# Substitutions in an antibody Fv against a bacterial SnoaL-like protein

Target, a SnoaL-like protein from bacteria: MLTEHKAKEFAEHWIQAWNNHDIESIVSHYAGDVEYFSPFLTRLANNPHGTLRGKWALKEYLAKGLAAYPDLNFVLKNVLFGVRSIVIQYQSVNNLNASEVFEFDENGLVSRVQCHYDKW

Starting Fv, with heavy (H:) and light (L:) chains each numbered sequentially: VH: EVQLVESGGGVVQPGGSLRLSCAASGFTGIGHLLSWIRQAPGKGLEWVSGIVVIGDLTYYRDSVKGRFTISRDNSRKTLYLQMNSLRAEDTAVYYCARIDRNNKNGGIEFYWGQGTTVTVSS VL: DIVMTQTPLSLPVTPGEPASISCRSNQDLPEIFGDNFVEWYLQKPGQSPRLLIYKASNRASGVPDRFSGSGAGTDFTLRISRVEAEDVGVYYCMQRSVTSSTFGQGTKVDIK

The two are predicted to dock like this:
């Protein structure tokens, strides 16, 4: 059951995992069959729909992001609650403002992510 | 204080093998992006291979795929390049290069070694 | 395959005067979260390369402010506002993608 306390705790752990550059801790938040959507994925040659499926493909993509930004340091701004979902709002790399919608499965793992940014 | 030192170069016949090593000392972490870059005599720089440390993702230039293998040993803080089926065009100075995150200020640091020479000739 | 082409390949300079080197890719470089990952290096005679500029326009630590980088898309430029004698050497641009990297051919900068 998702509570305000658990949502904030998840967001803090997720941000900390990123700021530690700990790819294993980052991907531990996600289900094996996760669906991941990002506008920046459409900038890749073979991904015009901006989607990734599966934890292994996601791990590879996120590791590339960490490699590109060794100085990555996310700043948490806000956490919003939904039905078995949250929104994490944070300052991302390249001065982007980001919002990610996380949907959880019945095991408390992220089954779907929709990423949003304020510039393209 | 921090240092990258390449070794393992030498003279080898075409079709032979060599293993290059790059020892890292004085660094506070395991690195972020580790690379081999080469420079043939009188020529420019050429990227050969790299490891993204996060996720252990390895990449190669097309001309060395299947012949060269990049790897690392975290316990010895050493980057390797196994070079098989060597050709005359592989003759070069091989540099080890590294990008680190500075844990104290979060900045980015770039380092290069001094190089080791590989000569492929009959 | 991304090919980086530098011009000029040889650049004689007079100390105190400005210089610029162009680097052009054969296709738009992939942006990673909106940044262009182009680096500029100087290799002085007998030395390993030294990073000058990363992410197209950021000066590396310890690099004098007479060096600057600019560009987007396919066209990138290194500028030296006032060339000094210690600036001689070969300058390389490089595109850095996560999966590969490509150097330009180099530009030899020499005193006239």
């Amino acid at each position: 059951m998702l509570t305000e306390h658990k949502a904030k705790e998840f967001a803090e752990h997720w941000i900390q995992a990123w700021n530690n550059h700990d790819i294993e801790s980052i991907v531990s938040h996600y289900a094996g069959d996760v669906e991941y959507f990002s506008p920046f994925l459409t900038r890749l040659a073979n991904n015009p729909h901006g989607t990734l499926r599966g934890k292994w493909a996601l791990k590879e993509y996120l590791a590339k992001g960490l490699a590109a930004y060794p100085d990555l340091n996310f700043v948490l701004k806000n956490v919003l609650f939904g039905v078995r979902s949250i929104v994490i709002q944070y300052q991302s790399v390249n001065n982007l403002n980001a919002s990610e919608v996380f949907e959880f499965d019945e095991n408390g793992l992220v089954s779907r992510v929709q990423c949003h940014y304020d510039k393209w | 204080e921090v240092q990258l030192v390449e070794s393992g170069g030498g003279v080898v016949q075409p079709g032979g093998s060599l293993r290059l090593s790059c020892a890292a000392s004085g660094f506070t972490g395991i690195g972020h992006l580790l690379s081999w870059i080469r420079q043939a005599p009188g020529k420019g720089l050429e990227w050969v291979s790299g490891i993204v440390v996060i996720g252990d993702l390895t990449y190669y230039r097309d001309s060395v795929k299947g012949r060269f293998t990049i790897s690392r040993d975290n316990s010895r803080k050493t980057l390797y390049l196994q070079m098989n089926s060597l050709r005359a065009e592989d003759t070069a100075v091989y540099y080890c290069a590294r990008i680190d995150r500075n844990n104290k200020n979060g900045g980015i640091e770039f380092y290069w070694g001094q190089g080791t020479t590989v000569t492929v000739s009959s | 395959d991304i090919v980086m082409t530098q011009t000029p390949l040889s650049l004689p300079v007079t100390p105190g005067e400005p210089a610029s080197i162009s680097c052009r890719s054969n296709q738009d470089l992939p942006e990673i979260f909106g940044d262009n990952f182009v680096e500029w290096y100087l290799q002085k005679p007998g030395q390993s390369p030294r990073l000058l500029i990363y992410k197209a326009s950021n000066r590396a630590s310890g690099v004098p402010d007479r060096f600057s980088g600019s560009g987007a898309g396919t066209d990138f430029t290194l500028r030296i506002s006032r060339v000094e004698a210690e600036d001689v050497g070969v300058y390389y641009c490089m595109q850095r993608s996560v999966t590969s990297s490509t150097f330009g051919q180099g530009t030899k900068v020499d005193i006239k």

All structures here are computed, and the effects on binding are predictions that no experiment has checked.

## Round 1: H:G55W/L:F37M

Combining H:G55W with L:F37M is predicted to make the Fv bind worse. In the parent sequence, H:Gly55 in CDR-H2 has no consistent contact, while L:Phe37 in CDR-L1 rests against target Ala68 and Tyr69. The variant cannot be placed reliably, so its contacts are unknown. Tryptophan may crowd the loop, or flexible methionine may be a poor replacement for an aromatic ring. The parent sequence stays.

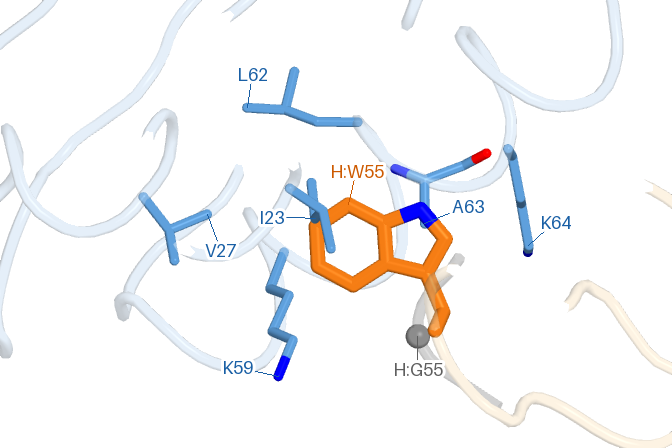
H:G55W, overlaid on the parent's pose near target Ile23, Ala63 and Lys64, with the old side chain gray, the new one orange and target residues blue. Here and below, any dashes link polar atoms that lie close in one sampled model; only those that persist from model to model count as bonds in the text.

## Round 2: H:G55R/L:D35N

The H:G55R/L:D35N variant is also predicted to bind worse. L:Asp35 in CDR-L1 originally hydrogen-bonds to target Tyr69 and lies against both Tyr69 and Asn94. Asparagine keeps the shape but removes the charge, which could weaken that bond, while arginine adds bulk and charge at H:55. With no dependable model of the complex, either could be responsible. Neither is kept.

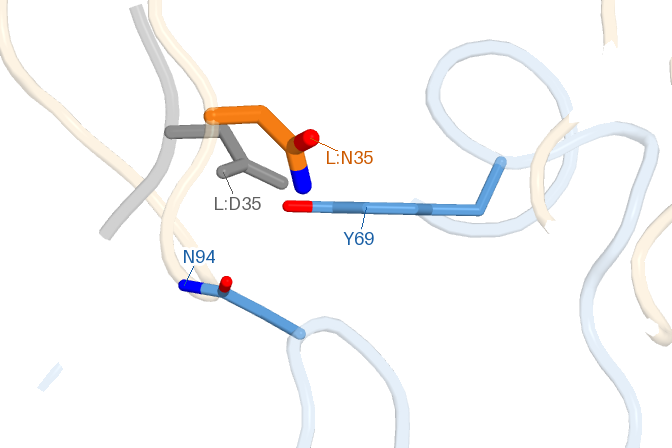
L:D35N, overlaid on the parent's pose beside target Tyr69 and Asn94.

## Round 3: L:F33A

With L:F33A alone, the Fv is predicted to bind far better. L:Phe33 in CDR-L1 packs against a largely hydrophobic patch of target Phe40, Tyr69, Val93, Leu96 and Tyr117. Alanine gives up this packing but retains the backbone hydrogen bond to Asn94.

Neighboring contacts shift too. L:Glu31 trades its salt bridge with target Arg43 for a backbone hydrogen bond, L:Ile32 leaves Ala68 and meets Leu44, and L:Asp35 loses its packing on Asn94. H:His32 gains a hydrogen bond to target His21. One interpretation is that the bulky ring keeps the Fv from settling comfortably, however many residues it touches. This variant becomes the parent sequence.

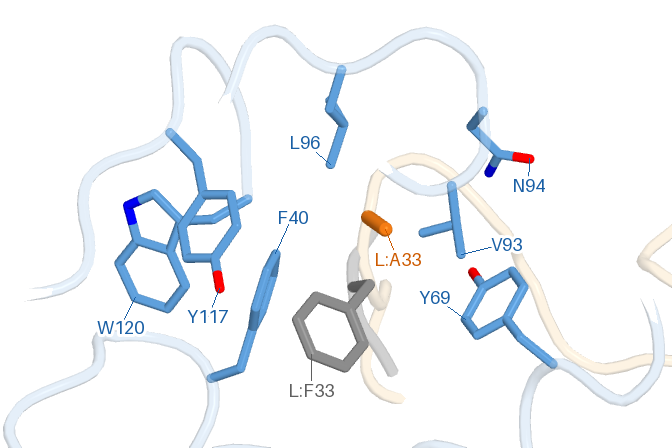
L:F33A among target Phe40, Tyr69, Val93, Asn94, Leu96 and Tyr117.

## Round 4: L:A33M/L:G34D

Introducing L:A33M/L:G34D gives a design predicted to bind far worse. Methionine reaches the patch that phenylalanine occupied and keeps the backbone bond to target Asn94. Next door, L:Gly34 only grazes Trp120, whereas aspartate forms a salt bridge with Arg43. L:Ile32 gains packing on Tyr69, but L:Glu31 loses its backbone bond to Arg43. Renewed bulk at L:33 is a plausible cause, though the pair does not isolate it. Both substitutions are dropped.

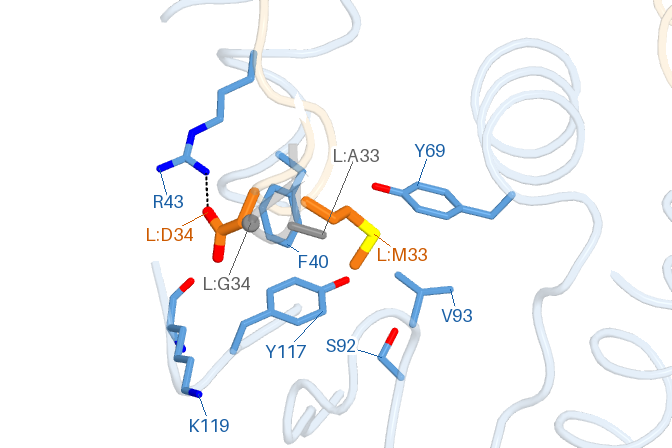
L:A33M/L:G34D with target Phe40, Arg43, Tyr69, Val93, Tyr117 and Lys119.

## Round 5: H:G106N/L:G34D

Pairing H:G106N with L:G34D is predicted to make binding worse. In CDR-H3, H:Gly106 brushes target Asp71, and asparagine adds only a marginal contact with Asn73. L:Asp34 now packs against Lys119 and forms a salt bridge with it. L:Lys55 gains another with Asp71, while L:Ile32 and L:Ala33 add packing on Tyr69 and Asn94, respectively.

These favorable-looking contacts do not explain the result. Glycine permits backbone conformations that other residues adopt less easily, so replacing it may carry a hidden cost. The parent sequence is unchanged.

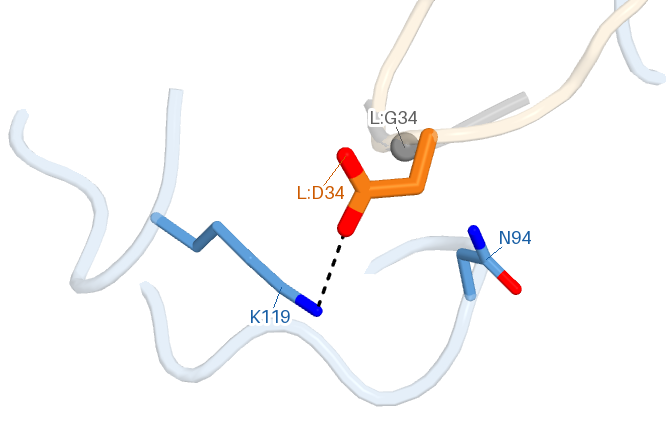
L:G34D beside target Asn94 and Lys119.

## Round 6: L:P30L/L:G34D

The L:P30L/L:G34D variant is predicted to bind better. L:Pro30 in CDR-L1 has no stable contact, but leucine reaches target Arg43 and Leu44. Its branched hydrocarbon suits both a neighboring leucine and the nonpolar stem of arginine. L:Asp34 again packs and pairs its charge with Lys119, and L:Ile32 gains Phe40 and Tyr69.

Because L:G34D also appears in variants predicted to bind worse, the leucine may be important, but neither substitution is isolated. Both join L:F33A in the parent sequence.

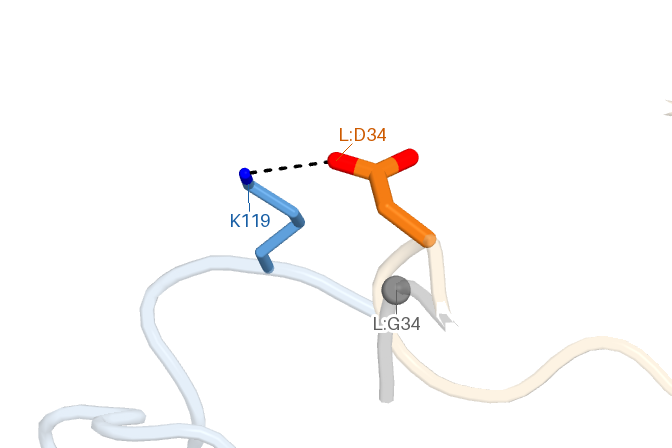
L:G34D next to target Lys119.

## Round 7: H:G106N/L:A33M

Together, H:G106N and L:A33M are predicted to make the Fv bind far worse. Asparagine turns the glancing contact of H:106 with target Asp71 into packing. L:Ala33, which by now touches Leu96, gives way to a methionine that also reaches Phe40, Val93 and Tyr117, with the Asn94 backbone bond intact. Added contact again brings no predicted benefit, perhaps because the larger residues strain their loops. Neither is carried forward.

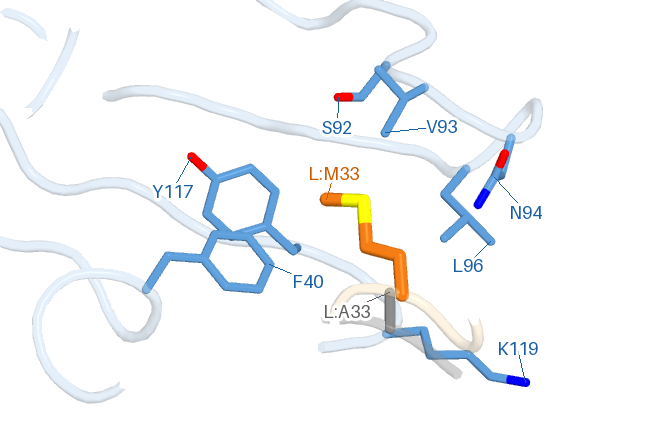
L:A33M among target Phe40, Val93, Asn94, Leu96 and Tyr117.

## Round 8: H:Y59R/H:G106A

For H:Y59R/H:G106A, the prediction is far worse binding. Both tyrosine and arginine at H:59, in CDR-H2, only skim target Lys64. H:Ala106 stays at the fringe of Asp71 and now Asn73, and L:Val98 in CDR-L3 loses its packing on Ala68. Such small contact changes hardly account for so large an effect. Repulsion between arginine and Lys64, or lost flexibility in CDR-H3, could contribute. The parent sequence stands.

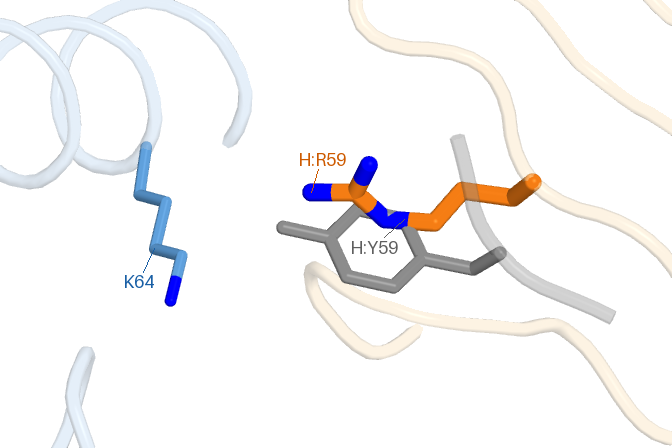
H:Y59R near target Lys64.

## Round 9: L:A33M

On its own, L:A33M is predicted to bind worse than the parent sequence. Methionine keeps alanine's contacts with target Asn94 and Leu96 and adds Phe40 and Val93. However, L:Leu30 loses Leu44 and L:Val98 loses Ala68, suggesting that filling this patch displaces other parts of the Fv.

Alanine is thus favored over both phenylalanine and methionine in direct comparisons. The larger decline in round 7 suggests that H:G106N adds its own penalty there. L:Ala33 is retained.

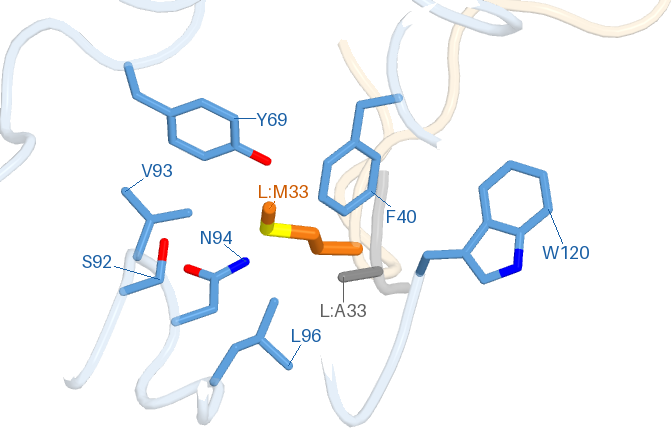
L:A33M with target Phe40, Val93, Asn94 and Leu96.

## Round 10: L:I32T

The single substitution L:I32T is predicted to make binding far worse. L:Ile32 sits against target Phe40, Leu44 and Tyr69, a good setting for a branched hydrophobic side chain. Threonine is shorter and carries a hydroxyl, so it probably fills the site poorly and brings a polar group into nonpolar surroundings. The variant yields no trustworthy binding geometry, and isoleucine stays.

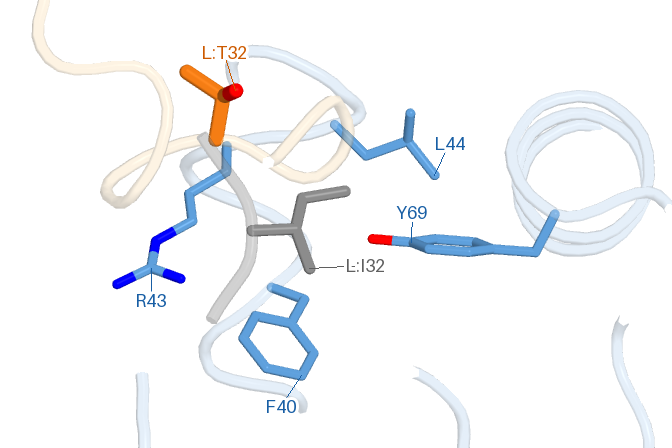
L:I32T among target Phe40, Arg43, Leu44 and Tyr69.

## Round 11: H:L57R/H:G106N

With H:L57R/H:G106N, the Fv is predicted to bind worse. H:Leu57 in CDR-H2 packs against target Glu60 and Lys64, and arginine exchanges this for a salt bridge with Glu60. H:Asn106 again rests on Asp71.

Elsewhere, H:His32 loses its hydrogen bond to His21 and instead packs on Ala67 and bonds to its backbone. H:Ile99 loses Pro70, and H:Arg101 loses its bond to the Asn19 backbone. The new charge pair apparently fails to offset this rearrangement, which either substitution might cause. Both are discarded.

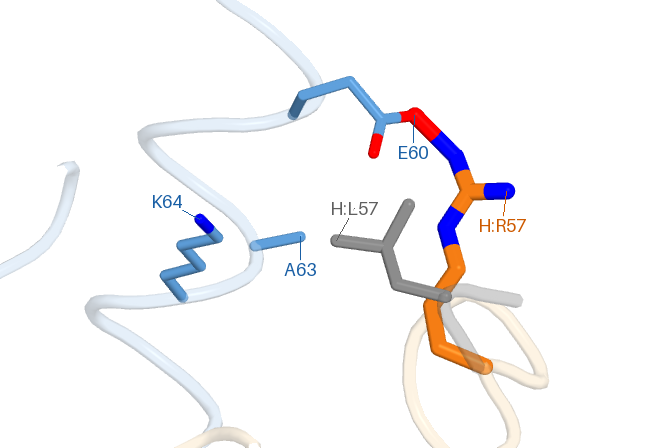
H:L57R beside target Glu60, Ala63 and Lys64.

## Round 12: H:H32I/L:L30P

Far worse binding is predicted for H:H32I/L:L30P. H:His32 in CDR-H1 hydrogen-bonds to target His21 and packs against Pro70, and an isoleucine side chain cannot make that bond. Restoring L:Pro30 removes the leucine that meets Arg43 and Leu44. The variant's position on the target is uncertain, and the two likely costs cannot be separated. The parent sequence is kept.

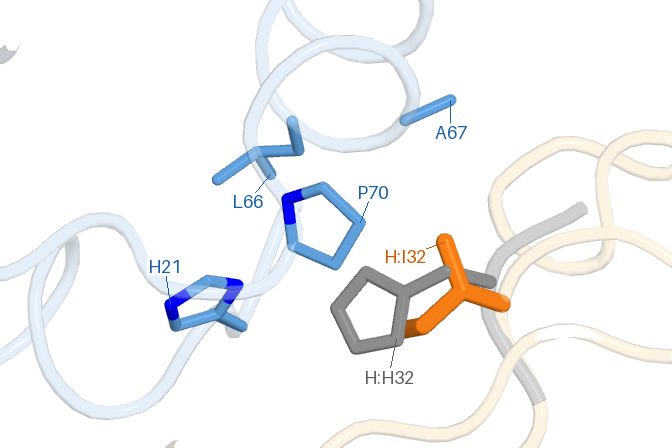
H:H32I near target His21, Leu66, Ala67 and Pro70.

## Round 13: H:R101Q/L:F37W

The H:R101Q/L:F37W design is predicted to bind far worse. H:Arg101 in CDR-H3 hydrogen-bonds to target His21 and the Asn19 backbone while packing against His21 and Pro70. Shorter, neutral glutamine may not span these partners, and tryptophan may be too large where L:Phe37 meets Ala68 and Tyr69. No reliable complex emerges to test either idea, and neither substitution is adopted.

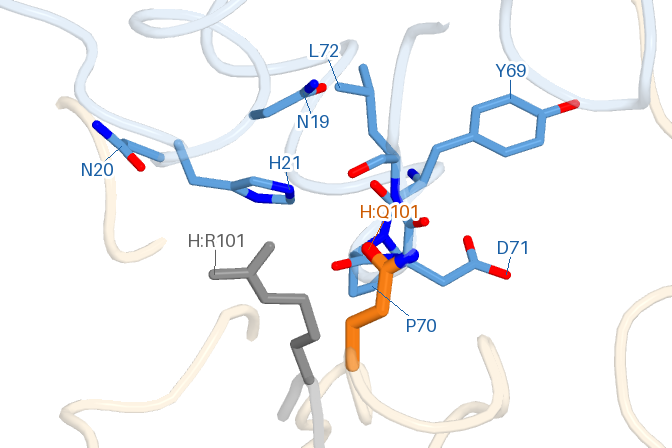
H:R101Q, overlaid on the parent's pose near target Asn19, His21 and Pro70.

## Round 14: H:G55P/L:D35Y

Substituting H:G55P/L:D35Y leaves the Fv predicted to bind far worse. H:Gly55 lies just within reach of target Ala63, and proline would restrict its backbone. Tyrosine puts a large neutral ring where compact L:Asp35 bonds to Tyr69 and packs against Tyr69 and Asn94. Either could disrupt the fit, but the variant's orientation is too uncertain to tell. The parent sequence remains.

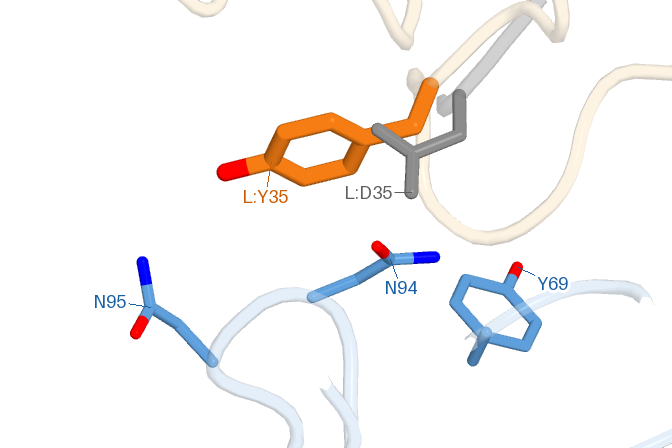
L:D35Y beside target Tyr69, Asn94 and Asn95.

## The design carrying L:P30L/L:F33A/L:G34D

The best design comes from round 6 and differs from the start only in CDR-L1. It is predicted to bind far better than the starting Fv, with moderate confidence in the modeled interface.

Final sequence: VH: EVQLVESGGGVVQPGGSLRLSCAASGFTGIGHLLSWIRQAPGKGLEWVSGIVVIGDLTYYRDSVKGRFTISRDNSRKTLYLQMNSLRAEDTAVYYCARIDRNNKNGGIEFYWGQGTTVTVSS VL: DIVMTQTPLSLPVTPGEPASISCRSNQDLLEIADDNFVEWYLQKPGQSPRLLIYKASNRASGVPDRFSGSGAGTDFTLRISRVEAEDVGVYYCMQRSVTSSTFGQGTKVDIK

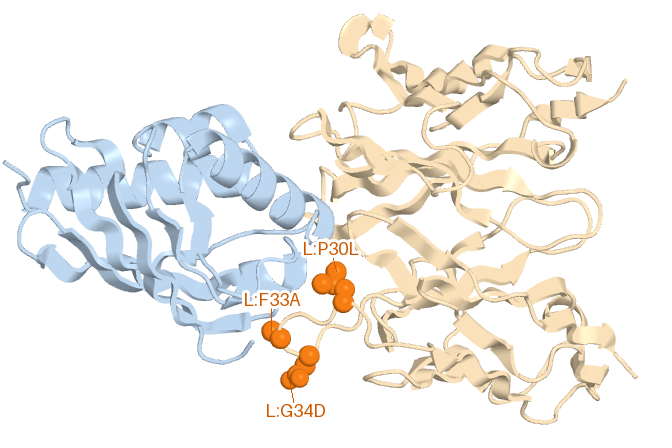
The final complex, with the target pale blue, the Fv pale orange and the side chains of L:P30L/L:F33A/L:G34D as orange spheres.

## What the predictions favor against this target

In CDR-L1, the clearest preferences are hydrophobic isoleucine at L:32, against target Phe40, Leu44 and Tyr69, and small alanine at L:33, whose backbone bonds to Asn94. Leucine at L:30, facing Arg43 and Leu44, and aspartate at L:34, facing Lys119, are favored as a pair. L:Asp35 and L:Phe37 supply a hydrogen bond and aromatic packing at Tyr69.

On the heavy chain, the models favor keeping H:His32 and H:Arg101 as hydrogen-bonding partners for target His21, and H:Leu57 against Glu60 and Lys64. Like L:Asp35 and L:Phe37, these are changed only in pairs, so their individual importance is less certain. Untested hydrophobic residues complete the modeled interface: H:Val52 and H:Ile54 around target Ala63, Leu66 and Ala67, H:Ile99 and H:Ile108 at Pro70, and L:Val98 at Lys64 and Ala68.

The predictions argue against bulk at L:33 and polar threonine at L:32. More tentatively, they discourage replacing H:Gly55 or H:Gly106, since every paired variant that does so is predicted to bind worse. Extra packing or a new salt bridge appears useful here only when the rest of the interface can accommodate it.